The target was a pyridoxamine 5'-phosphate oxidase-like protein from Actinomycetes, or possibly one domain of it. The site, addressed by an antibody Fv, spanned several strands, their adjoining loops and the edge of a helix. All structures and binding outcomes described here came from prediction rather than measurement.

Target sequence: MISLDTLALQRTVLLETRKRDGSWVATPVSIVADAGRAYFRSYDAAGKAKRLRNFPQVRVAPCTMRGRPTGPAVAGSARLLSDEEAAPVRRMLAAKHPVLHGRLVPALHRRKGWTTLHYELTLEPS

Starting heavy and light chains: VH: QVQLVESGGGVVQPGGSLRLSCAASGFISSSDFMHWVRQVPGKGLEWVAIISLNNGNNYYADSVQGRFTISRDNSKKTLFLRMNSLRAEDTAVYYCAKDSLRTQGMDYWGQGTLVTVSS VL: DIQMTQSPSTLSASVGDRVTITCRASQGIDDYLAWYQQKPGKAPKLLIYKATSLQSGVPSRFSGSGSGTEFTLTITSLQPEDFATYYCQQYSSPPTFGQGTKVEIK

In silico complex, binder last:
């Protein structure tokens, strides 16, 4: 089973979220880890946010930079962060990729009218 | 080992109501999902409803929407299906099933309980 | 809704035979497919999940393949206990099952 630390070495991981009707959707998300905790930011905030409000249960798999899975998924849960909690996560993502996450991704999300949401990822014990 | 046991089936007239129960024993995580699936004897399987044990959020097949209610009591490890306005086409064996995040499939099933809707 | 079509509807086979059952989805479902075995008078039993992953405790003579719209369940050496009805089920949308394939011994 892949560990949280190993998973968070990747820039992007494949996140499976469950639709209200019980079906699964796989989408890539940006991930960062700090002090034994993991966090991700959603690019498809509207769709993913709705699914995670309905069902916080997720699966996460390692993937290539283009999003192709490279290993088995592990079970976990996602908790939406408050604005206060999200601030340090935004900084960690910006530090990990200063131009992309610090400037380009937030600007793109504002231009497209997307709401940026951040989550804490907790993996189930094996 | 997880075991699921359904009860509450029986014969009921059209328009009637029944409540099915599914008692679980063994390890059930609050992160699990539970389903009701039905099968007309000698025929195939039809999914009925899903519920998240985490928060009780649920969804129904179109054929039962508005007539059936799925619920759970996590403290008693029990799943329920309240069936109202029953029709002849609701006659089936009703199974409860658990799916887990590891498999995404329904990895544990009960033995089923028969519901017969007949005048 | 995504319709699942199994073929054949019934097949007869001898112990030791290689058996292949096909399941087709009306739309792409990636690898969100499960296979179940159901014996008379019993509940279904999960065999394969995620199209190809073998469920714990299922004999290795069972295998699954496919993605997208076409999927196959294979039994490489049919045993007497394998006579049963087999169902595929997609979970890329509200769950739907194939109509079943009855495998008869002899």
């Amino acid at each position: 089973m892949i560990s949280l630390d190993t998973l968070a070495l990747q820039r992007t991981v494949l996140l499976e979220t469950r639709k209200r009707d019980g079906s699964w959707v796989a989408t890539p998300v940006s991930i960062v880890a700090d002090a034994g905790r993991a966090y991700f930011r959603s690019y498809d905030a509207a769709g993913k946010a709705k699914r995670l409000r309905n069902f916080p249960q997720v699966r996460v798999a390692p993937c290539t930079m283009r999003g192709r899975p490279t290993g088995p998924a592990v079970a976990g849960s996602a908790r939406l962060l408050s604005d206060e909690e999200a601030a340090p996560v935004r900084r960690m993502l910006a530090a990990k990729h200063p131009v992309l996450h610090g400037r380009l991704v937030p600007a793109l999300h504002r231009r497209k009218g997307w709401t940026t949401l951040h989550y804490e990822l907790t993996l189930e014990p094996s | 080992q997880v075991q699921l046991v359904e009860s509450g089936g029986g014969v009921v007239q059209p328009g009637g109501s029944l409540r099915l129960s599914c008692a679980a024993s063994g390890f059930i995580s609050s992160s699990d999902f539970m389903h009701w699936v039905r099968q007309v004897p000698g025929k195939g399987l039809e999914w009925v409803a899903i519920i998240s044990l985490n928060n009780g959020n649920n969804y129904y097949a179109d054929s039962v929407q508005g007539r059936f209610t799925i619920s759970r009591d996590n403290s008693k490890k029990t799943l329920f299906l309240r069936m109202n306005s029953l029709r002849a086409e609701d006659t089936a064996v009703y199974y409860c099933a658990k799916d887990s995040l590891r498999t995404q499939g329904m990895d544990y099933w009960g033995q089923g309980t028969l519901v017969t809707v007949s005048s | 809704d995504i319709q699942m079509t199994q073929s054949p509807s019934t097949l007869s086979a001898s112990v030791g035979d290689r058996v292949t059952i096909t399941c087709r989805a009306s739309q792409g479902i990636d690898d969100y497919l499960a296979w179940y075995q159901q014996k008379p008078g019993k509940a279904p039993k999960l065999l394969i999940y995620k199209a190809t992953s073998l469920q714990s405790g299922v004999p290795s003579r069972f295998s699954g393949s496919g993605s997208g719209t076409e999927f196959t369940l294979t039994i490489t050496s049919l045993q007497p206990e394998d006579f049963a009805t087999y169902y595929c089920q997609q979970y890329s949308s509200p769950p739907t099952f194939g109509q079943g394939t009855k495998v008869e011994i002899k």

Numbering ran sequentially along each chain, not by antibody convention. Binder residues are marked heavy or light; unmarked residues belong to the target. Each round mutated the baseline, the best design up to that point.

The first round combined heavy p.Leu101Phe with light p.Ser93Met and p.Pro94Gly. Heavy Leu101 had packed against Trp24, Gln57 and Ala75, its backbone hydrogen-bonding to Arg59. Light Pro94 had rested on Asp21, and light Ser93 had grazed Asp21 and Ser23. Predicted affinity fell sharply, and no reliable pose emerged. Crowding by the ring or loosening of the light-chain loop by glycine might have been responsible.

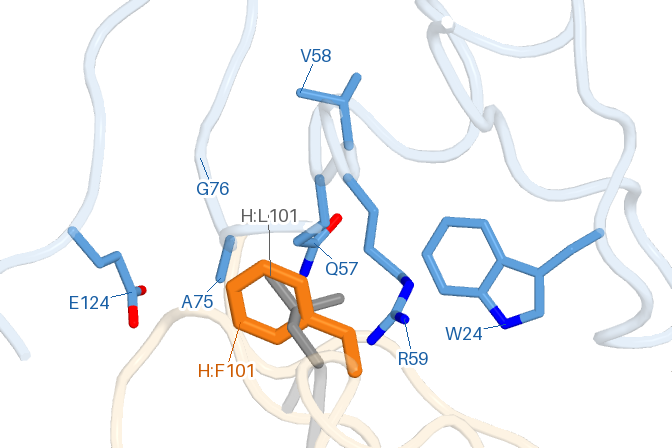
Heavy p.Leu101Phe near Trp24, Gln57 and Arg59, with the old side chain gray, the new one orange and target residues blue. These views use one predicted model apiece and draw its polar contacts as dashes; the text counts only contacts that most of the models share.

Round two paired heavy p.Tyr59Arg with light p.Ser93Asp, removing a tyrosine that lay against Arg20 and Asp21. The pair hurt predicted binding severely and left the pose uncertain. Like-charge repulsion was plausible, with arginine introduced near Arg20 and aspartate near Asp21.

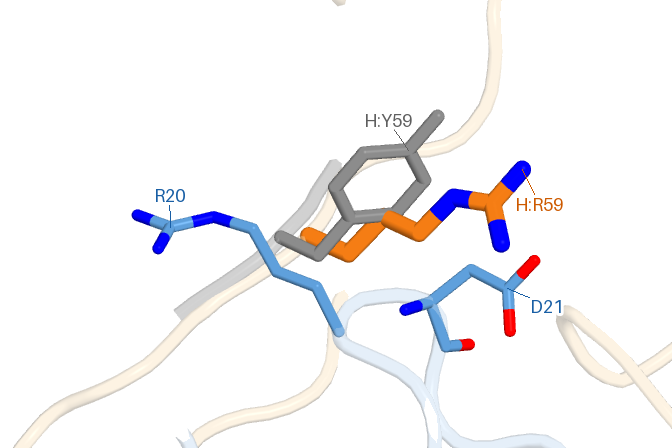
Heavy p.Tyr59Arg near Arg20 and Asp21, overlaid on the baseline pose.

In round three, heavy p.Asn55Ser replaced a hydrogen-bond partner of the target's Asn54 backbone, while heavy p.Leu101Tyr revisited the leucine beside Trp24. Given these mutations, the model expected greatly diminished binding and could not place the antibody confidently. Serine may have been too short, or tyrosine too bulky.

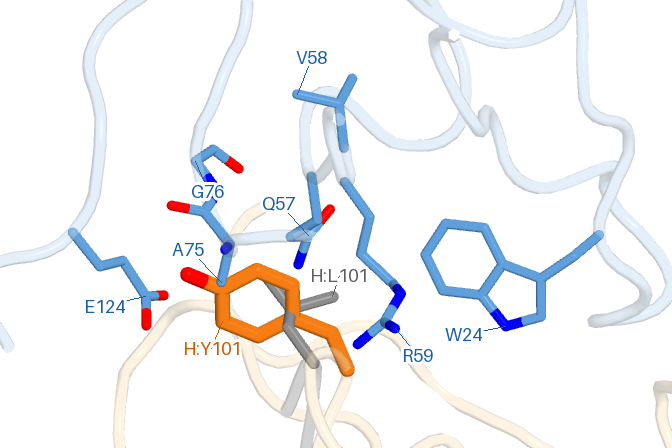
Heavy p.Leu101Tyr near Trp24, Gln57 and Arg59, overlaid on the baseline pose.

Round four introduced heavy p.Asn54Asp, p.Asn55Thr and p.Leu101Thr, whose original residues had contacted Pro56, the target's Asn54 and the Trp24 patch, respectively. This binder was predicted to underperform the baseline by far, without a dependable pose. Threonine offered less nonpolar surface than leucine, although its effect was not isolated.

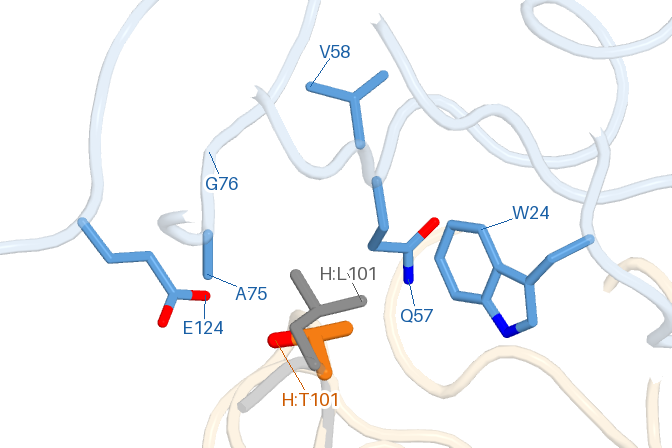
Heavy p.Leu101Thr near Trp24, Gln57 and Ala75, overlaid on the baseline pose.

Round five applied heavy p.Asp32Ser, p.Asn54Ser and p.Asn57Gln. The original residues had, in order, brushed Gln57, packed against Pro56 and hydrogen-bonded to the target's Asn54 backbone. Computed affinity decreased steeply, and the pose was unresolved. The longer glutamine may have misplaced a hydrogen-bonding amide.

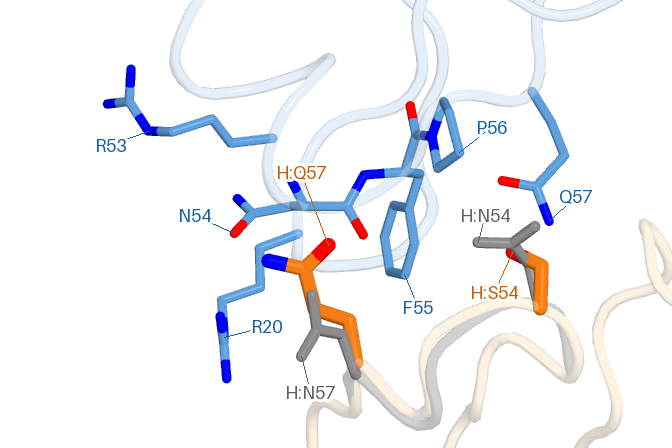
Heavy p.Asn57Gln and p.Asn54Ser near the target's Asn54, Phe55 and Pro56, overlaid on the baseline pose.

Round six evaluated heavy p.Tyr59His with light p.Tyr32Leu and p.Ser93Gly. Heavy Tyr59 had covered Arg20 and Asp21, while light Tyr32 had hydrogen-bonded to Glu16 and packed against it and Trp24. The combination badly hurt modelled binding. With no credible pose, the cause could not be assigned.

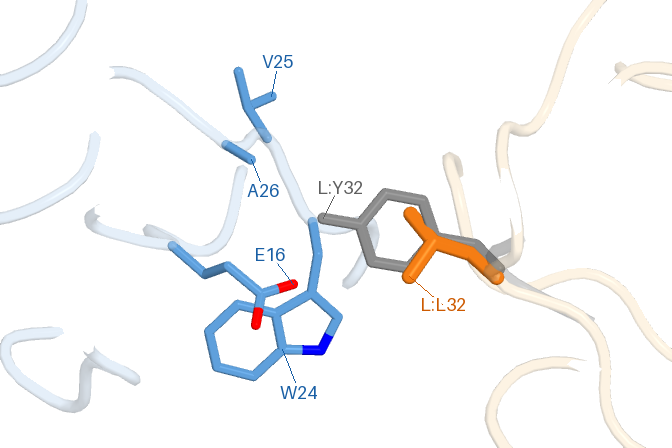
Light p.Tyr32Leu near Glu16 and Trp24, overlaid on the baseline pose.

Round seven joined heavy p.Asn55Ser to light p.Tyr32Trp and p.Ser93Ala, again altering the contacts with the target's Asn54, Glu16 and Trp24. Much weaker binding was expected, and no pose was trustworthy. Every replacement of heavy Asn55 had accompanied a steep decline, suggesting that its amide mattered, though it was never changed alone.

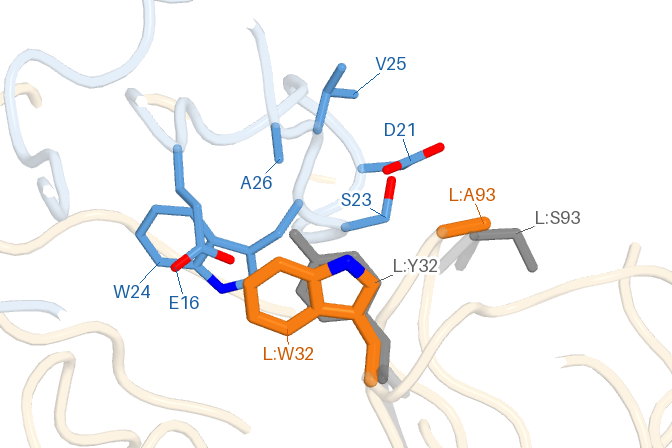
Light p.Tyr32Trp and p.Ser93Ala near Glu16, Asp21 and Trp24, overlaid on the baseline pose.

Round eight made light p.Tyr32Thr, p.Tyr91Phe and p.Ser92Lys. Both tyrosines had packed against Trp24, light Tyr91 also forming a backbone-to-backbone hydrogen bond with it, whereas light Ser92 had skimmed Lys19 and Ser23. The variant was predicted to perform much like the baseline and was not retained. Phenylalanine preserved both Trp24 interactions, lysine grazed Ser23, and threonine made no stable contact. Light Tyr32 thus appeared dispensable here, perhaps offset by new packing of heavy Asn57 against Arg20.

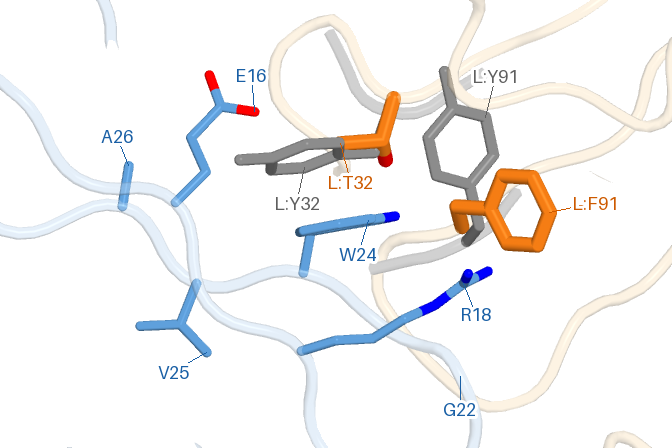
Light p.Tyr91Phe and p.Tyr32Thr near Glu16 and Trp24.

Round nine combined heavy p.Ser31Phe with light p.Tyr91Val, beside Trp24. The serine had hydrogen-bonded to Glu124 and, through its backbone, to Gln57. Predicted affinity increased, and this variant became the baseline. Phenylalanine kept the backbone bond and spread over Gly76, Ser77, Glu124 and Pro125, while heavy Ser29 took up hydrogen bonding to Glu124. Valine retained both Trp24 interactions. The ring's wider coverage was the likelier source of the gain.

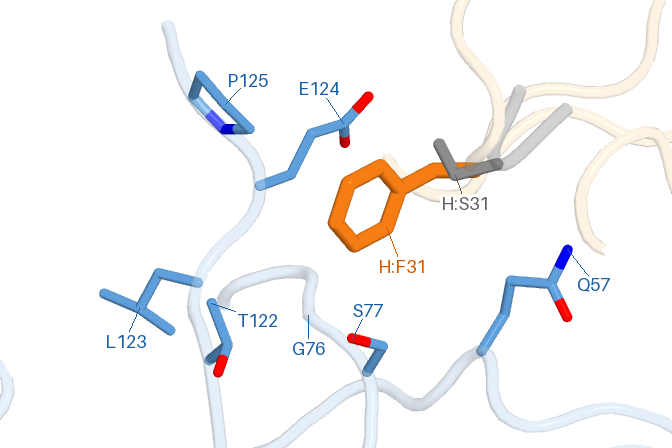
Heavy p.Ser31Phe near Gly76, Ser77, Glu124 and Pro125.

Round ten tested heavy p.Phe33Tyr and p.Gln104Arg with light p.Ser93Val, near Ser23. Heavy Phe33 had packed against Arg18, Phe55 and Gln57; heavy Gln104 had hydrogen-bonded to Glu16 and Arg59 and lain against Trp24. These mutations hurt predicted binding greatly, leaving no convincing pose. Arginine may have repelled Arg59, or the added hydroxyl may have lacked room.

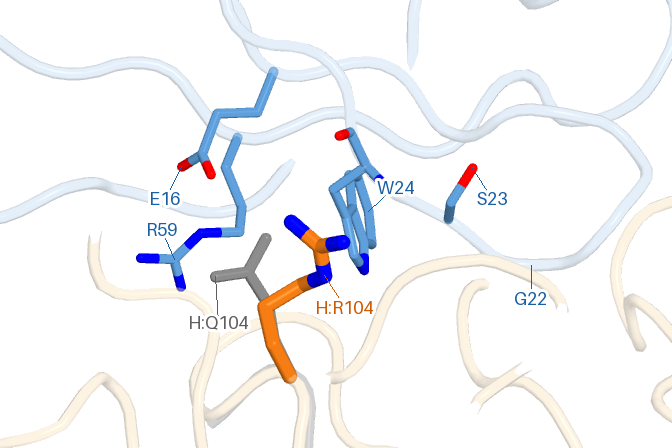
Heavy p.Gln104Arg near Glu16, Trp24 and Arg59, overlaid on the baseline pose.

Round eleven paired heavy p.Asn54Trp with light p.Pro94Ala, at positions that had contacted Pro56 and Asp21, respectively. The model expected improved binding, and both mutations were carried forward. Tryptophan reached across Pro56, Gln57 and Ser77, and alanine stayed against Asp21, although the backbone of heavy Asn58 lost a hydrogen bond to Arg20. The indole probably buried surface that the smaller residues tried there could not.

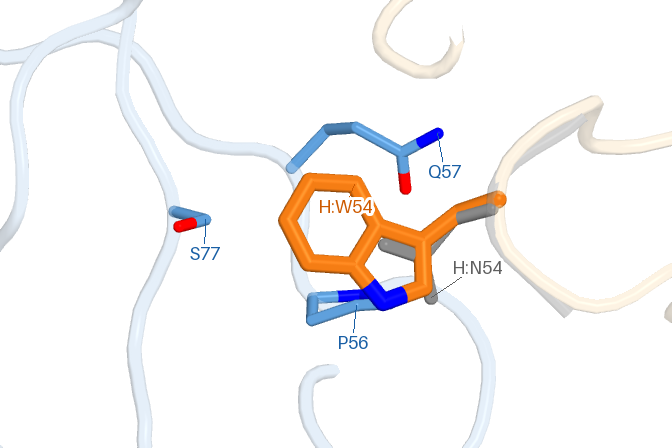
Heavy p.Asn54Trp near Pro56, Gln57 and Ser77.

Round twelve introduced heavy p.Phe31Tyr and p.Gln104Pro with light p.Val91Thr. Phenylalanine had covered the patch around Ser77, glutamine had bridged Glu16 and Arg59, and valine had met Trp24. In the predictions this binder outperformed the baseline, which it replaced. Tyrosine kept the ring contacts and added a hydrogen bond to Ser77, proline only packed against Arg59, and threonine kept just the backbone bond to Trp24. Heavy Leu101 gained packing against Arg59, and heavy Arg102 engaged Glu124. Either the new hydrogen bond or a loop reshaped by proline could have accounted for the improvement.

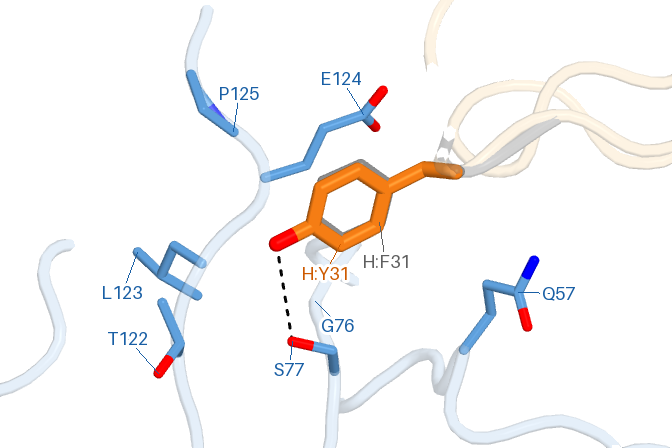
Heavy p.Phe31Tyr near Gln57, Ser77 and Pro125.

Round thirteen combined heavy p.Tyr31Leu, at the Ser77 patch, with heavy p.Arg102Ala. The arginine had formed a salt bridge with Glu124 and backbone-mediated hydrogen bonds with Arg59, Glu124 and Pro125. Computed affinity decreased relative to the baseline. Leucine no longer reached Ser77 or Pro125, and alanine merely brushed Arg59 and Ala75. Both losses probably loosened the hold on the target's C-terminal end.

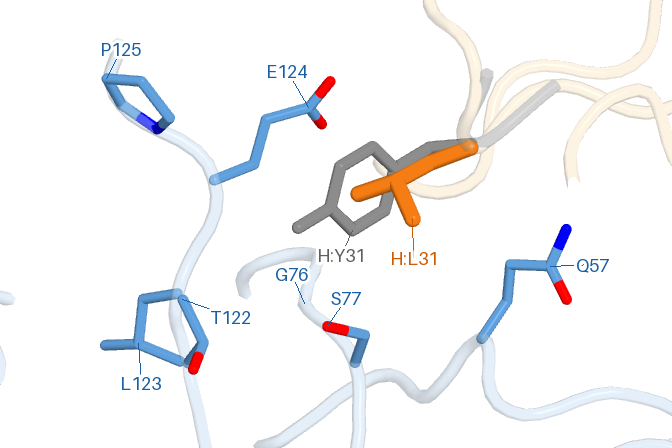
Heavy p.Tyr31Leu near Gln57, Gly76 and Glu124.

Round fourteen evaluated heavy p.Tyr31Ile and p.Ile50Asn with light p.Ser93Gln. Unlike the well-packed tyrosine, the other two residues had only skirted the loop around Asp21. The mutations hurt predicted binding. Isoleucine touched only Gln57, without the backbone bond, heavy Ser29 released Glu124, and glutamine remained peripheral. A new hydrogen bond from asparagine to the Asp21 backbone apparently could not offset the missing ring.

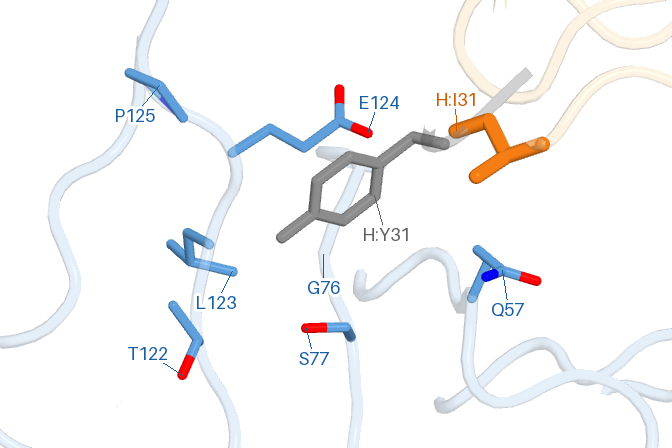
Heavy p.Tyr31Ile near Gln57, Ser77 and Glu124.

Round fifteen paired heavy p.Ile50Leu, at the fringe of the Asp21 loop, with heavy p.Leu101Phe, whose leucine had contacted Trp24, Gln57, Arg59 and Ala75. Diminished binding was expected. Heavy Leu50 remained marginal, while phenylalanine kept only Trp24 and Gln57 and lost the backbone bond to Arg59. Heavy Tyr31 also lost its bond to Ser77 and its packing against Pro125, suggesting that the larger side chain had displaced neighboring contacts.

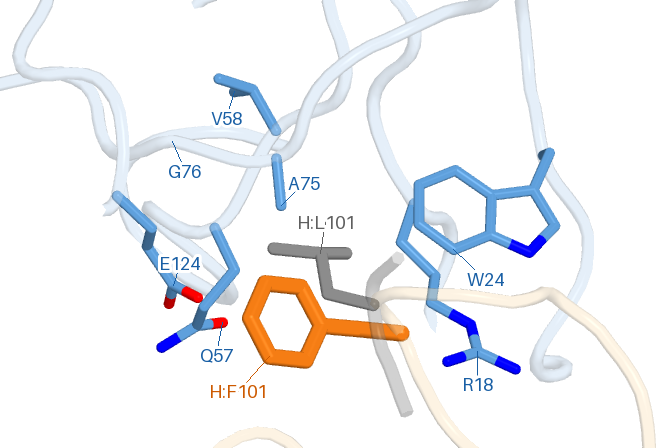
Heavy p.Leu101Phe near Trp24, Gln57 and Ala75.

The best design was therefore that of round twelve, with a confidently modelled interface and far better predicted binding than the starting antibody. It carried heavy p.Ser31Tyr, p.Asn54Trp and p.Gln104Pro, and light p.Tyr91Thr and p.Pro94Ala.

Final sequences: VH: QVQLVESGGGVVQPGGSLRLSCAASGFISSYDFMHWVRQVPGKGLEWVAIISLWNGNNYYADSVQGRFTISRDNSKKTLFLRMNSLRAEDTAVYYCAKDSLRTPGMDYWGQGTLVTVSS VL: DIQMTQSPSTLSASVGDRVTITCRASQGIDDYLAWYQQKPGKAPKLLIYKATSLQSGVPSRFSGSGSGTEFTLTITSLQPEDFATYYCQQTSSAPTFGQGTKVEIK

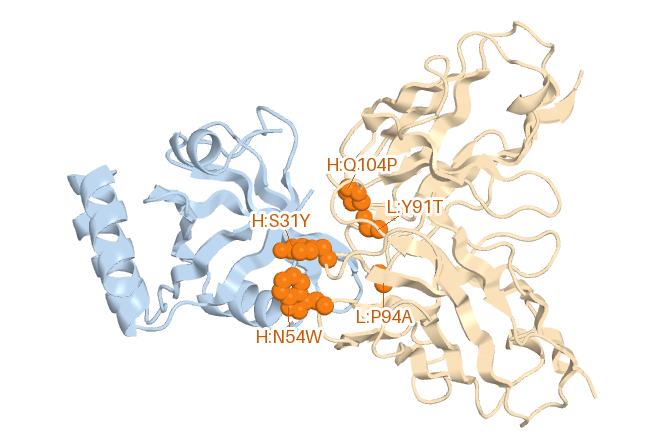
The final complex, with the target pale blue, the binder pale orange and side chains differing from the start as orange spheres.

Although no mutation was tested alone, the predictions favored broad aromatic coverage around Ser77, with tyrosine at heavy 31 reaching toward Pro125 and tryptophan at heavy 54 lying over Pro56. They also favored leucine at heavy 101 between Trp24 and Arg59, and arginine at heavy 102 opposite Glu124. Heavy Phe33, Asn55, Asn57 and Tyr59 appeared worth preserving, and the salt bridges from heavy Asp99 to Arg18 and light Lys50 to Glu16 persisted untested. Light 91 tolerated varied side chains, presumably because its backbone made the bond to Trp24, while heavy 104 accepted proline and light 94 alanine. The predictions disfavored designs with aliphatic residues at heavy 31, rings or threonine at heavy 101, or new positive charge beside Arg20 or Arg59.